User: The target is the terminase from Halanaerobium.

Target sequence: MSRKIGRTKDNELIKVYSAAEKYVVDIDSVTIGQFDTPGKAEEVAKVEMLRSYGLDYEQAREIVNSNIIISYNFLSDWKEKTDQKVEVVQKGKKWITKINGAYRGEADTKEDAERTADFILVSKQHPKWTVQQCWDYVDQERGS

Starting binder: SEGERIARILFRAIREAPDLERAHRLADVFYFIRDIVRRIGDPEAEREFRRLARRIARLLRERR

The predicted pose of the binder on its target:
């Protein structure tokens, strides 16, 4: 029986299962390691998830082994966010971009705050594009 | 506390991100873990995440 741990930035499934007295970590169909305990395999799986988002190994390992995260099974519930709730709200003279309730930026105009939201969504849909490619695409779709 | 330290690790990763796209992806991780901290009810960590969230918003605005 396998246990789903989470998904990488590119939506690849990370799982742990037992085989031949070992605990195996796979990302999609590729085995990345085998370990003697389920705890070590789960640690490695969680670390690789966080590394895919841009943390270095030591940062990821420190987070995963914390008393807060090690006791909470958050990575099994982590899902690639396909439903992005975008809000652009005015606060004084500024326009705030919020995605899923989190502040992502501010701009002097509503249009610039919306452009920021578009950039964030495009960058998530195209994880291998450069920042400039993402901005170019956003500006093309918005009519240059 | 452990939660405060985690918040600082994530903030540092965001500040040191090589480009805006990676900074936003790391912000996703920051806010995900903040939500875990809020479920657990760790007020020291909640305060630190709140403090650093304000700095993240400014940092991301300035890197446009």
């Amino acid at each position: 029986m396998s246990r789903k741990i989470g998904r990488t930035k590119d939506n690849e499934l990370i799982k742990v299962y037992s085989a031949a007295e070992k605990y195996v970590v796979d990302i999609d169909s590729v085995t990345i390691g085998q370990f003697d305990t389920p705890g070590k395999a789960e640690e490695v799986a969680k670390v690789e998830m966080l590394r895919s988002y841009g943390l270095d190994y030591e940062q990821a390992r420190e987070i995963v082994n914390s008393n807060i995260i090690i006791s909470y099974n958050f990575l099994s519930d982590w899902k690639e966010k396909t439903d992005q709730k975008v809000e652009v709200v005015q606060k004084g003279k500024k326009w705030i971009t919020k995605i899923n309730g989190a502040y992502r930026g501010e701009a002097d105009t509503k249009e610039d705050a919306e452009r920021t939201a578009d950039f964030i969504l495009v960058s998530k849909q195209h994880p291998k594009w450069t920042v400039q490619q993402c901005w170019d695409y956003v500006d093309q779709e918005r009519g240059s | 506390s452990e939660g405060e330290r985690i918040a600082r690790i994530l903030f540092r990763a965001i500040r040191e991100a090589p480009d805006l796209e990676r900074a936003h992806r790391l912000a996703d991780v920051f806010y995900f873990i903040r939500d875990i901290v809020r479920r657990i009810g760790d007020p020291e960590a909640e305060r630190e995440f709140r403090r650093l969230a304000r700095r993240i918003a400014r940092l991301l605005r300035e890197r446009r």

All structures and binding effects here are computed predictions that only experiments could confirm.

What does the binder mutation L26->N do?

Advisor: L26 rests against target G54 and L55. The mutant ranks far worse, with no reliable binding pose. A polar amide probably suits this nonpolar patch poorly.

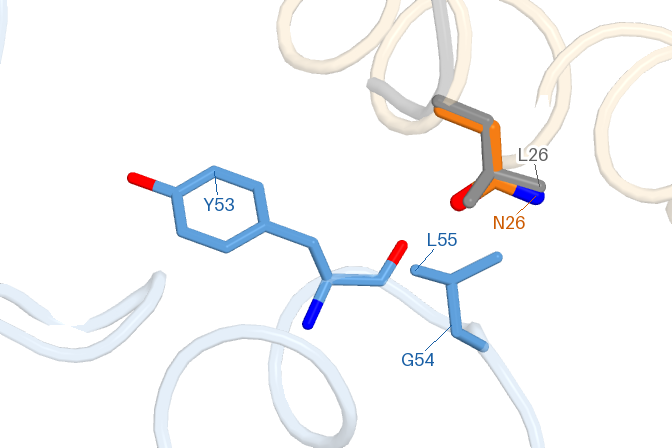
L26->N near target Y53, G54 and L55, on the earlier pose, with the old side chain gray, the new orange and target residues blue. Each close-up shows one of several predicted models, with close polar atoms joined by dashes; only those that persist from model to model count as bonds in the text.

User: What about R5->Y/L10->I/A13->T?

Advisor: R5 forms a salt bridge with target E62, L10 contacts target L55 and I63, and A13 grazes target L55 and Q59. Predicted affinity falls sharply and the pose becomes uncertain. Lost charge pairing or altered first-helix packing could be responsible.

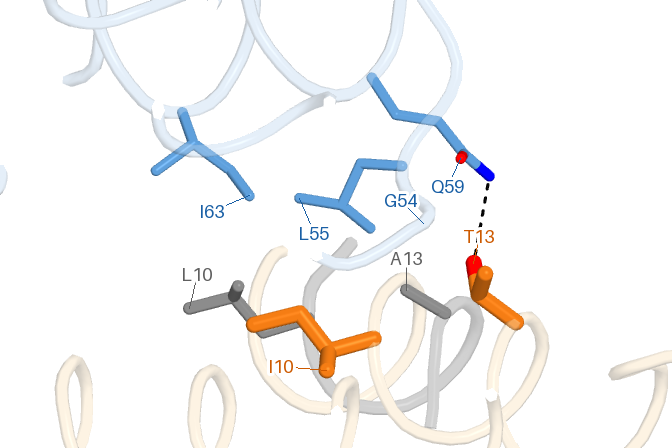
A13->T and L10->I beside target G54, L55, Q59 and I63.

User: And R5->N/R25->K/Y31->Q?

Advisor: R5 pairs with target E62, R25 contacts target K9 and K124 and hydrogen-bonds to the S123 backbone, and Y31 meets target A102. The calculation strongly disfavors this mutant and cannot place it reliably. No single mutation can be blamed.

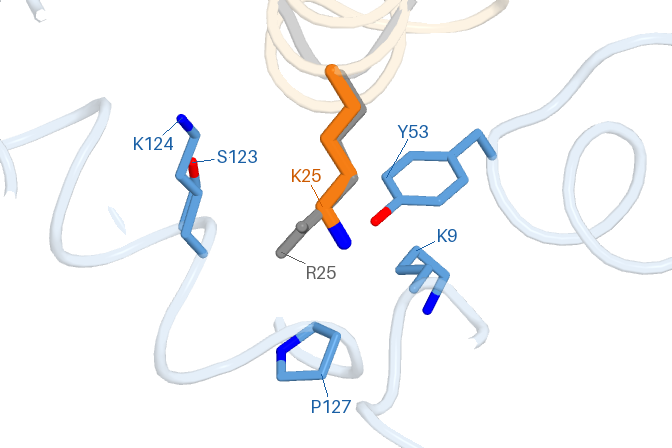
R25->K on the earlier pose, near target K9, S123 and K124.

User: How does E2->D fare?

Advisor: E2 lies against target S66 and N67. The mutation is predicted to be neutral and is not kept. Aspartate still touches S66 and hydrogen-bonds to the N67 backbone, so the shorter acid seems an even trade.

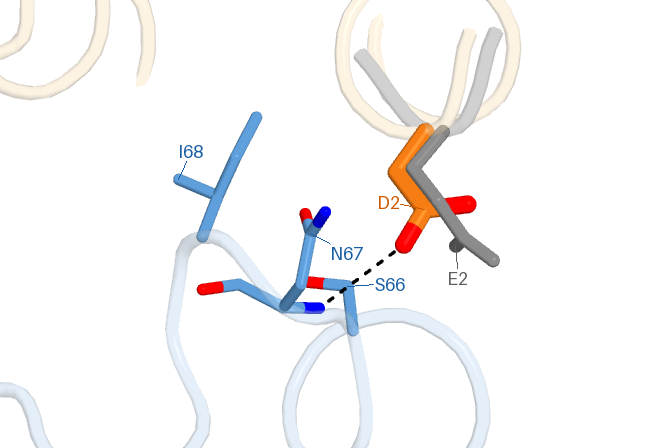
E2->D beside target S66, N67 and I68.

User: What does F11->Y do?

Advisor: F11, in the first helix, has no lasting target contact. The mutant ranks about the same, so the starting design remains the reference for comparison. Tyrosine makes no steady contact either, probably leaving its hydroxyl little to contribute.

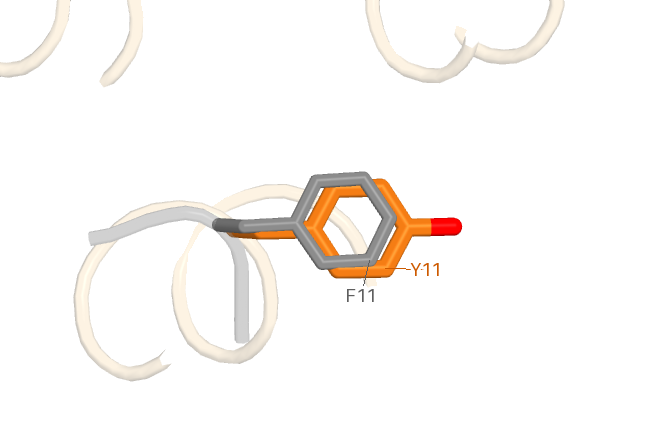
F11->Y, with no target residue near enough to draw.

User: And L10->K/L26->R/R64->E?

Advisor: The leucines cover target G54, L55 and I63, while the terminal R64 skims target E106, A107, D112 and W135. The combination is predicted to be strongly deleterious, and no dependable pose emerges. Burying two charges in a nonpolar patch is a likely cost.

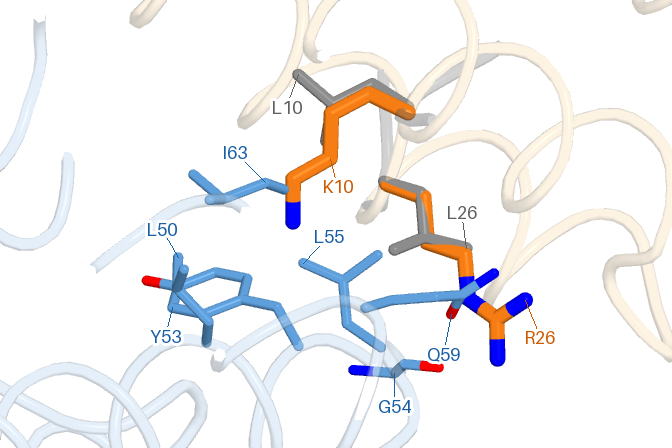
L10->K and L26->R on the earlier pose, around target G54, L55 and I63.

User: What happens with Y31->N?

Advisor: Y31, in the second helix, leans on target A102. Predicted affinity falls. Asparagine holds no steady contact, and the binder also loses contacts with target V131 and I120 and its salt bridge to E106. The small neutral amide apparently offers nothing to replace the ring's packing.

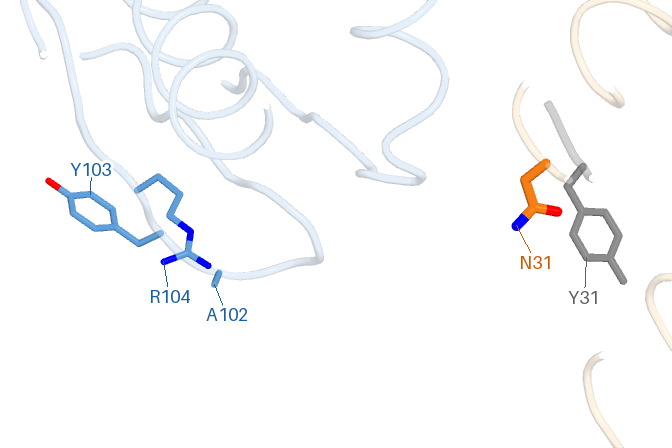
Y31->N near target A102, Y103 and R104.

User: How about V29->I/F32->P/L60->D?

Advisor: V29 sits against target Y53 and W78, F32 against target F74 and W78, and L60 just reaches target R104. This mutant ranks far worse and has no trustworthy pose. Proline may both remove aromatic packing and disrupt the second helix, though its effect is not isolated.

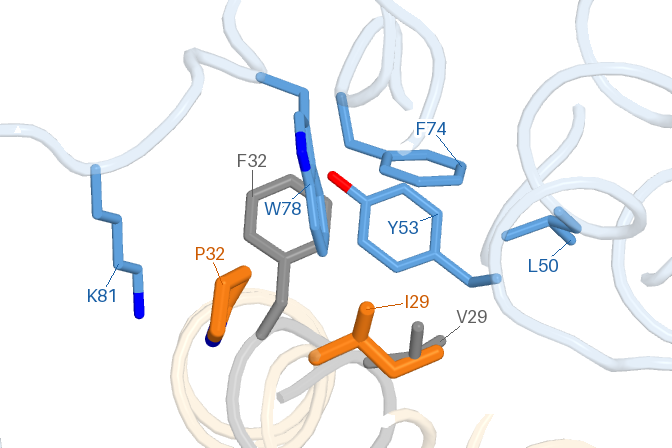
V29->I and F32->P on the earlier pose, among target Y53, F74 and W78.

User: And G3->I?

Advisor: G3, early in the first helix, only brushes target I68. The mutant ranks better and becomes the reference. Isoleucine packs against I68, plausibly filling nonpolar space that glycine leaves empty. Binder R54 and A57 gain contacts with target Y103 and G105, respectively, while binder R39 loses its hydrogen bond to target Y72.

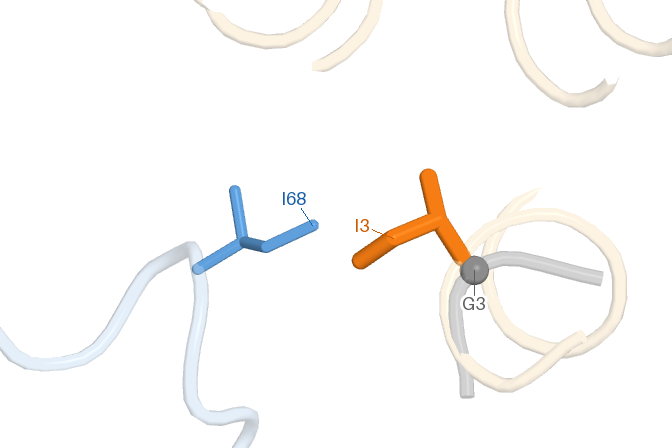
G3->I beside target I68.

User: What does E2->K/I9->H/V29->M do?

Advisor: E2 engages target S66 and the N67 backbone, I9 meets target Q59 and E62, and V29 nestles among target L50, Y53 and W78. Predicted affinity falls steeply, leaving the pose unresolved. Methionine may crowd the valine's site, but the charge reversal or the more polar histidine could also matter.

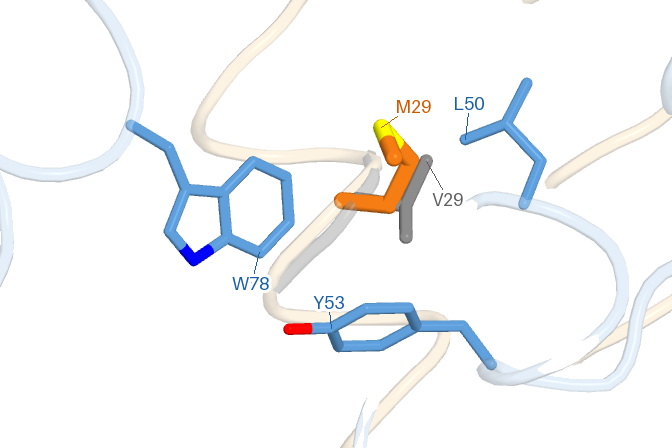
V29->M on the earlier pose, among target L50, Y53 and W78.

User: What about D19->S?

Advisor: D19, in the loop between the first two helices, touches target V131. The calculation disfavors the mutation. Serine loses that contact, and the binder's R25 and I36 lose theirs with target Y53 and I69. The smaller side chain may support this pose less well.

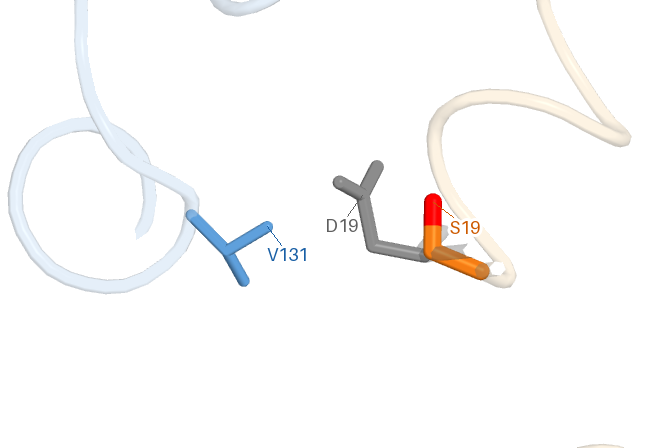
D19->S near target V131.

User: And L20->P/L26->F/R61->I?

Advisor: L20 contacts target F119 and W135, and L26 target G54 and L55. R61 lies against target E106, near K94, and forms a salt bridge with D108. The mutant ranks far worse, without a reliable pose. Altered backbone geometry, a bulky ring and a lost charge pair are all possible causes.

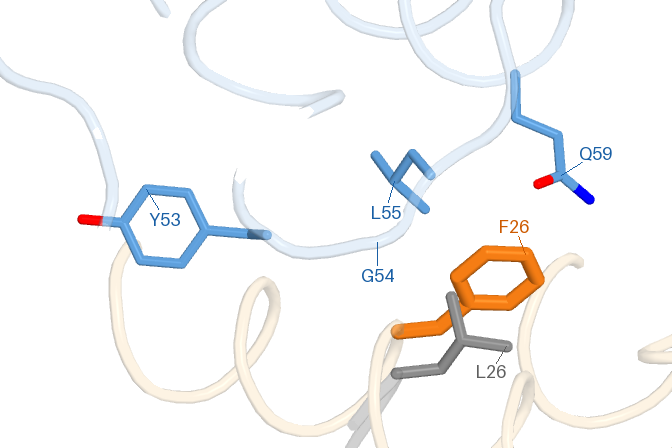
L26->F beside target Y53, G54, L55 and Q59.

User: How does E2->D/A27->Q/Y31->D fare?

Advisor: E2 contacts target S66 and N67, and A27 grazes target R104. Y31 rests on target A102 and R104 and hydrogen-bonds to the Y103 backbone. Predicted affinity rises, making this mutant the reference.

Binder Q27 now lies against target R104, binder D31 forms a salt bridge with it, and binder D2 has no steady contact. The pose shifts: binder L20 leaves target F119 and W135 and replaces binder D19 at target V131, binder E21 reaches target P127, and binder H24 hydrogen-bonds to target S123. Charge pairing may compensate for the missing ring as asparagine cannot, but the three mutations share the credit.

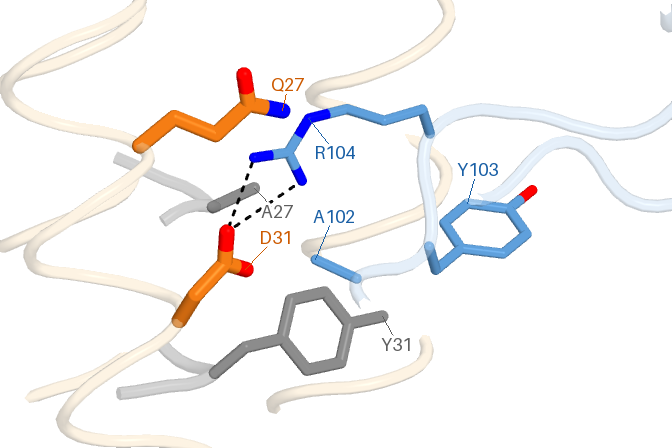
Y31->D and A27->Q near target A102, Y103 and R104.

User: What about E21->D/D28->E/V29->P?

Advisor: Along the second helix, E21 touches target P127, D28 target W78, and V29 target Y53 and W78. The set is predicted to be highly deleterious and yields no dependable pose. A mid-helix proline is the likeliest cause, although both acids also change length.

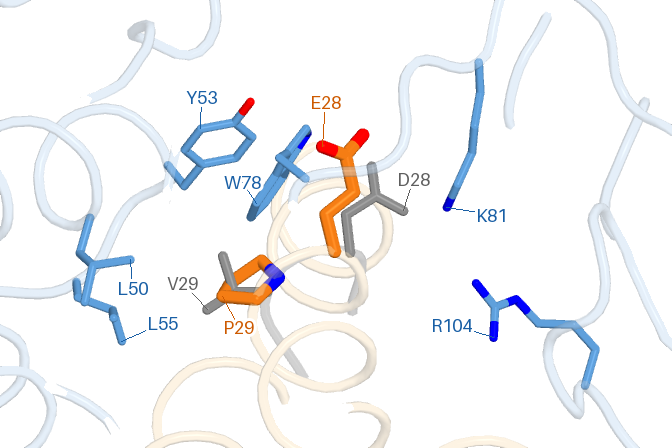
V29->P and D28->E on the earlier pose, near target Y53, W78 and R104.

User: And R25->N/I33->F/V37->A?

Advisor: R25 lies against target K9 despite their like charges, I33 contacts target I69, and V37 has no steady partner. This mutant ranks worse. Asparagine touches target K9 and Y53, phenylalanine moves to target I63 and I70, and alanine stays unengaged. The first helix gains contacts with target S66 and I68, but second-helix contacts with target I69, D77 and W78 are lost, which may outweigh that gain.

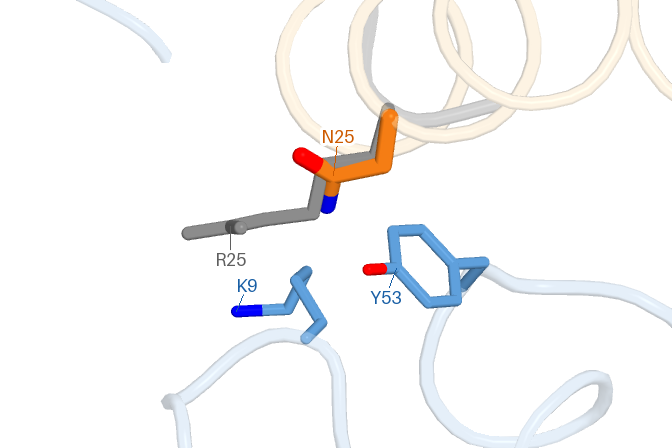
R25->N beside target K9 and Y53.

User: What does A53->S do?

Advisor: A53, in the third helix, sits against target Y103. Predicted affinity falls sharply. Serine hardly reaches the ring, while binder A57 gains a contact with target R104. A methyl group may suit the aromatic surface better, but these small changes do not explain so large a drop.

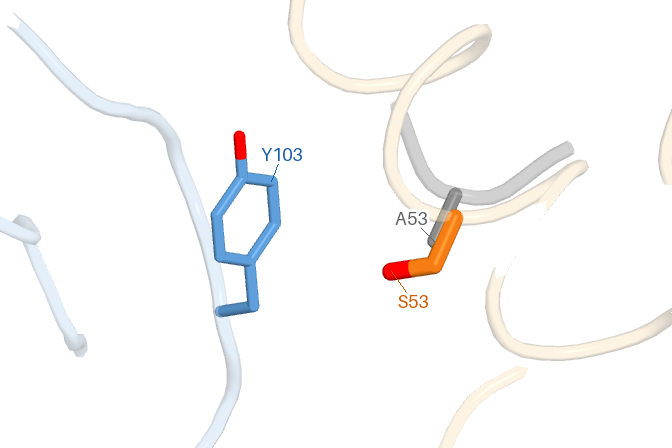
A53->S beside target Y103.

User: How about D31->Q/R61->S/R63->I?

Advisor: D31 pairs with target R104, and R63 touches target V131. R61 lies across target T116, F119 and W135, with a backbone hydrogen bond to W135. The calculation strongly disfavors the mutant. Glutamine meets target A102, serine meets target E106, and isoleucine finds no steady partner. The pose shifts, returning binder L20 to target F119 and W135. Losing both the salt bridge and the arginines' packing probably contributes.

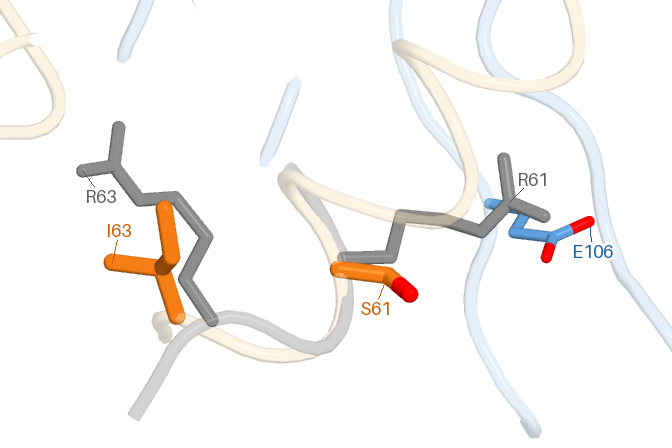
R61->S and R63->I with target E106, the old binder overlaid on the new pose.

User: And I9->L/D31->E/L60->F?

Advisor: I9 contacts target Q59 and E62, D31 pairs with target R104, and L60 skims target F119 and V131. The mutant ranks far worse. Leucine keeps the same partners, and phenylalanine contacts target F119, with a backbone hydrogen bond to W135. Glutamate lies on target A102 and Y103 without the salt bridge, although binder Q27 gains a hydrogen bond to target R104. The binder also loses packing at target I69 and a salt bridge to D77. Acid length may matter at position 31, but that change is not isolated.

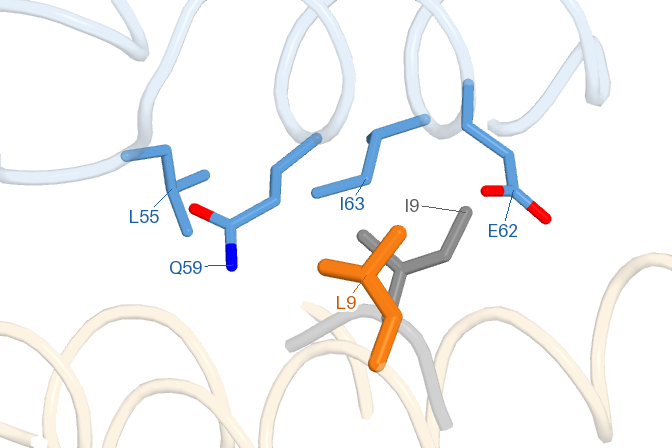
I9->L near target L55, Q59, E62 and I63.

User: What does R25->N do alone?

Advisor: R25 rests against target K9. The mutation is predicted to be strongly deleterious. Asparagine touches target K9 and Y53, but binder D28 loses target W78, and binder I33 and I36 lose target I69. The long arginine may help seat the second helix despite the nearby positive charge. The milder drop when I33->F/V37->A accompanies it suggests that pair partly compensates.

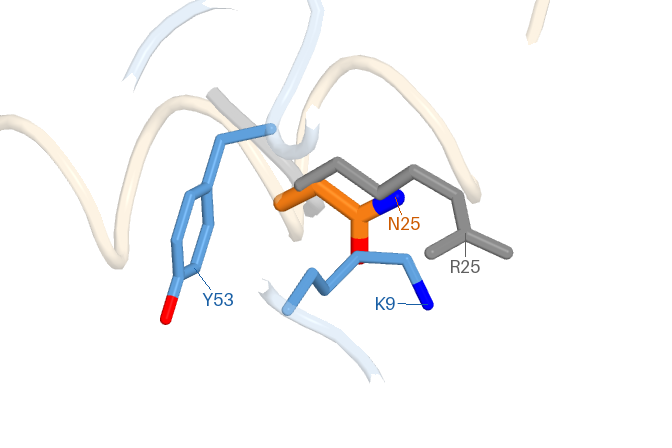
R25->N near target K9 and Y53, the old binder overlaid on the new pose.

User: Which design ranks best overall?

Advisor: The reference carrying E2->D/G3->I/A27->Q/Y31->D ranks far better than the start, and its interface is predicted with confidence.

Final binder: SDIERIARILFRAIREAPDLERAHRLQDVFDFIRDIVRRIGDPEAEREFRRLARRIARLLRERR

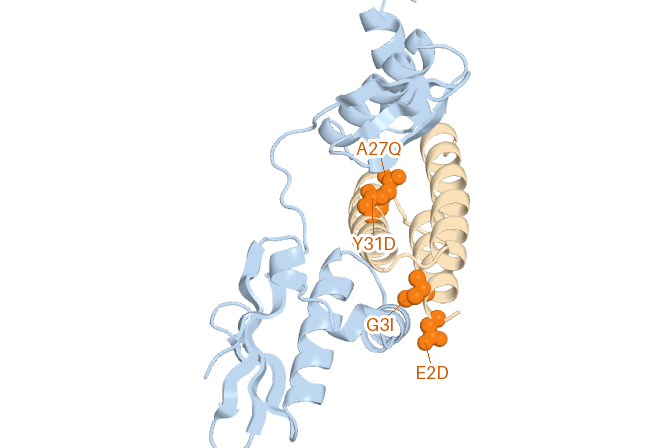
The final complex, with the target pale blue, the binder pale orange and side chains that differ from the start as orange spheres.

User: What does this target want from a binder?

Advisor: The predictions favor a broad nonpolar face. Binder I3, I33, I36 and I40 cover target I68, I69 and Y72, with isoleucine at position 3 the only mutation shown to be favored on its own. Binder I6, L10 and L26 cover target G54, L55 and I63. Binder V29 and F32 meet the target's aromatic Y53, F74 and W78, and the small binder A53 fits against target Y103.

Around that face, they favor Q27 and the short acid D31 at target R104, salt bridges from binder R5, R39 and R54 to target E62, D77 and E106, respectively, and long arginines at binder positions 25 and 61, against target K9 and the F119 and W135 patch. Many of these preferences rest on modelled contacts or combined mutations.

The clearest things to avoid are asparagine at binder position 25 or 26 and serine at 53. Serine at 19 and asparagine at 31 are also disfavored in the earlier pose. Combined mutants further argue against prolines in the second helix and charges in place of the interface leucines.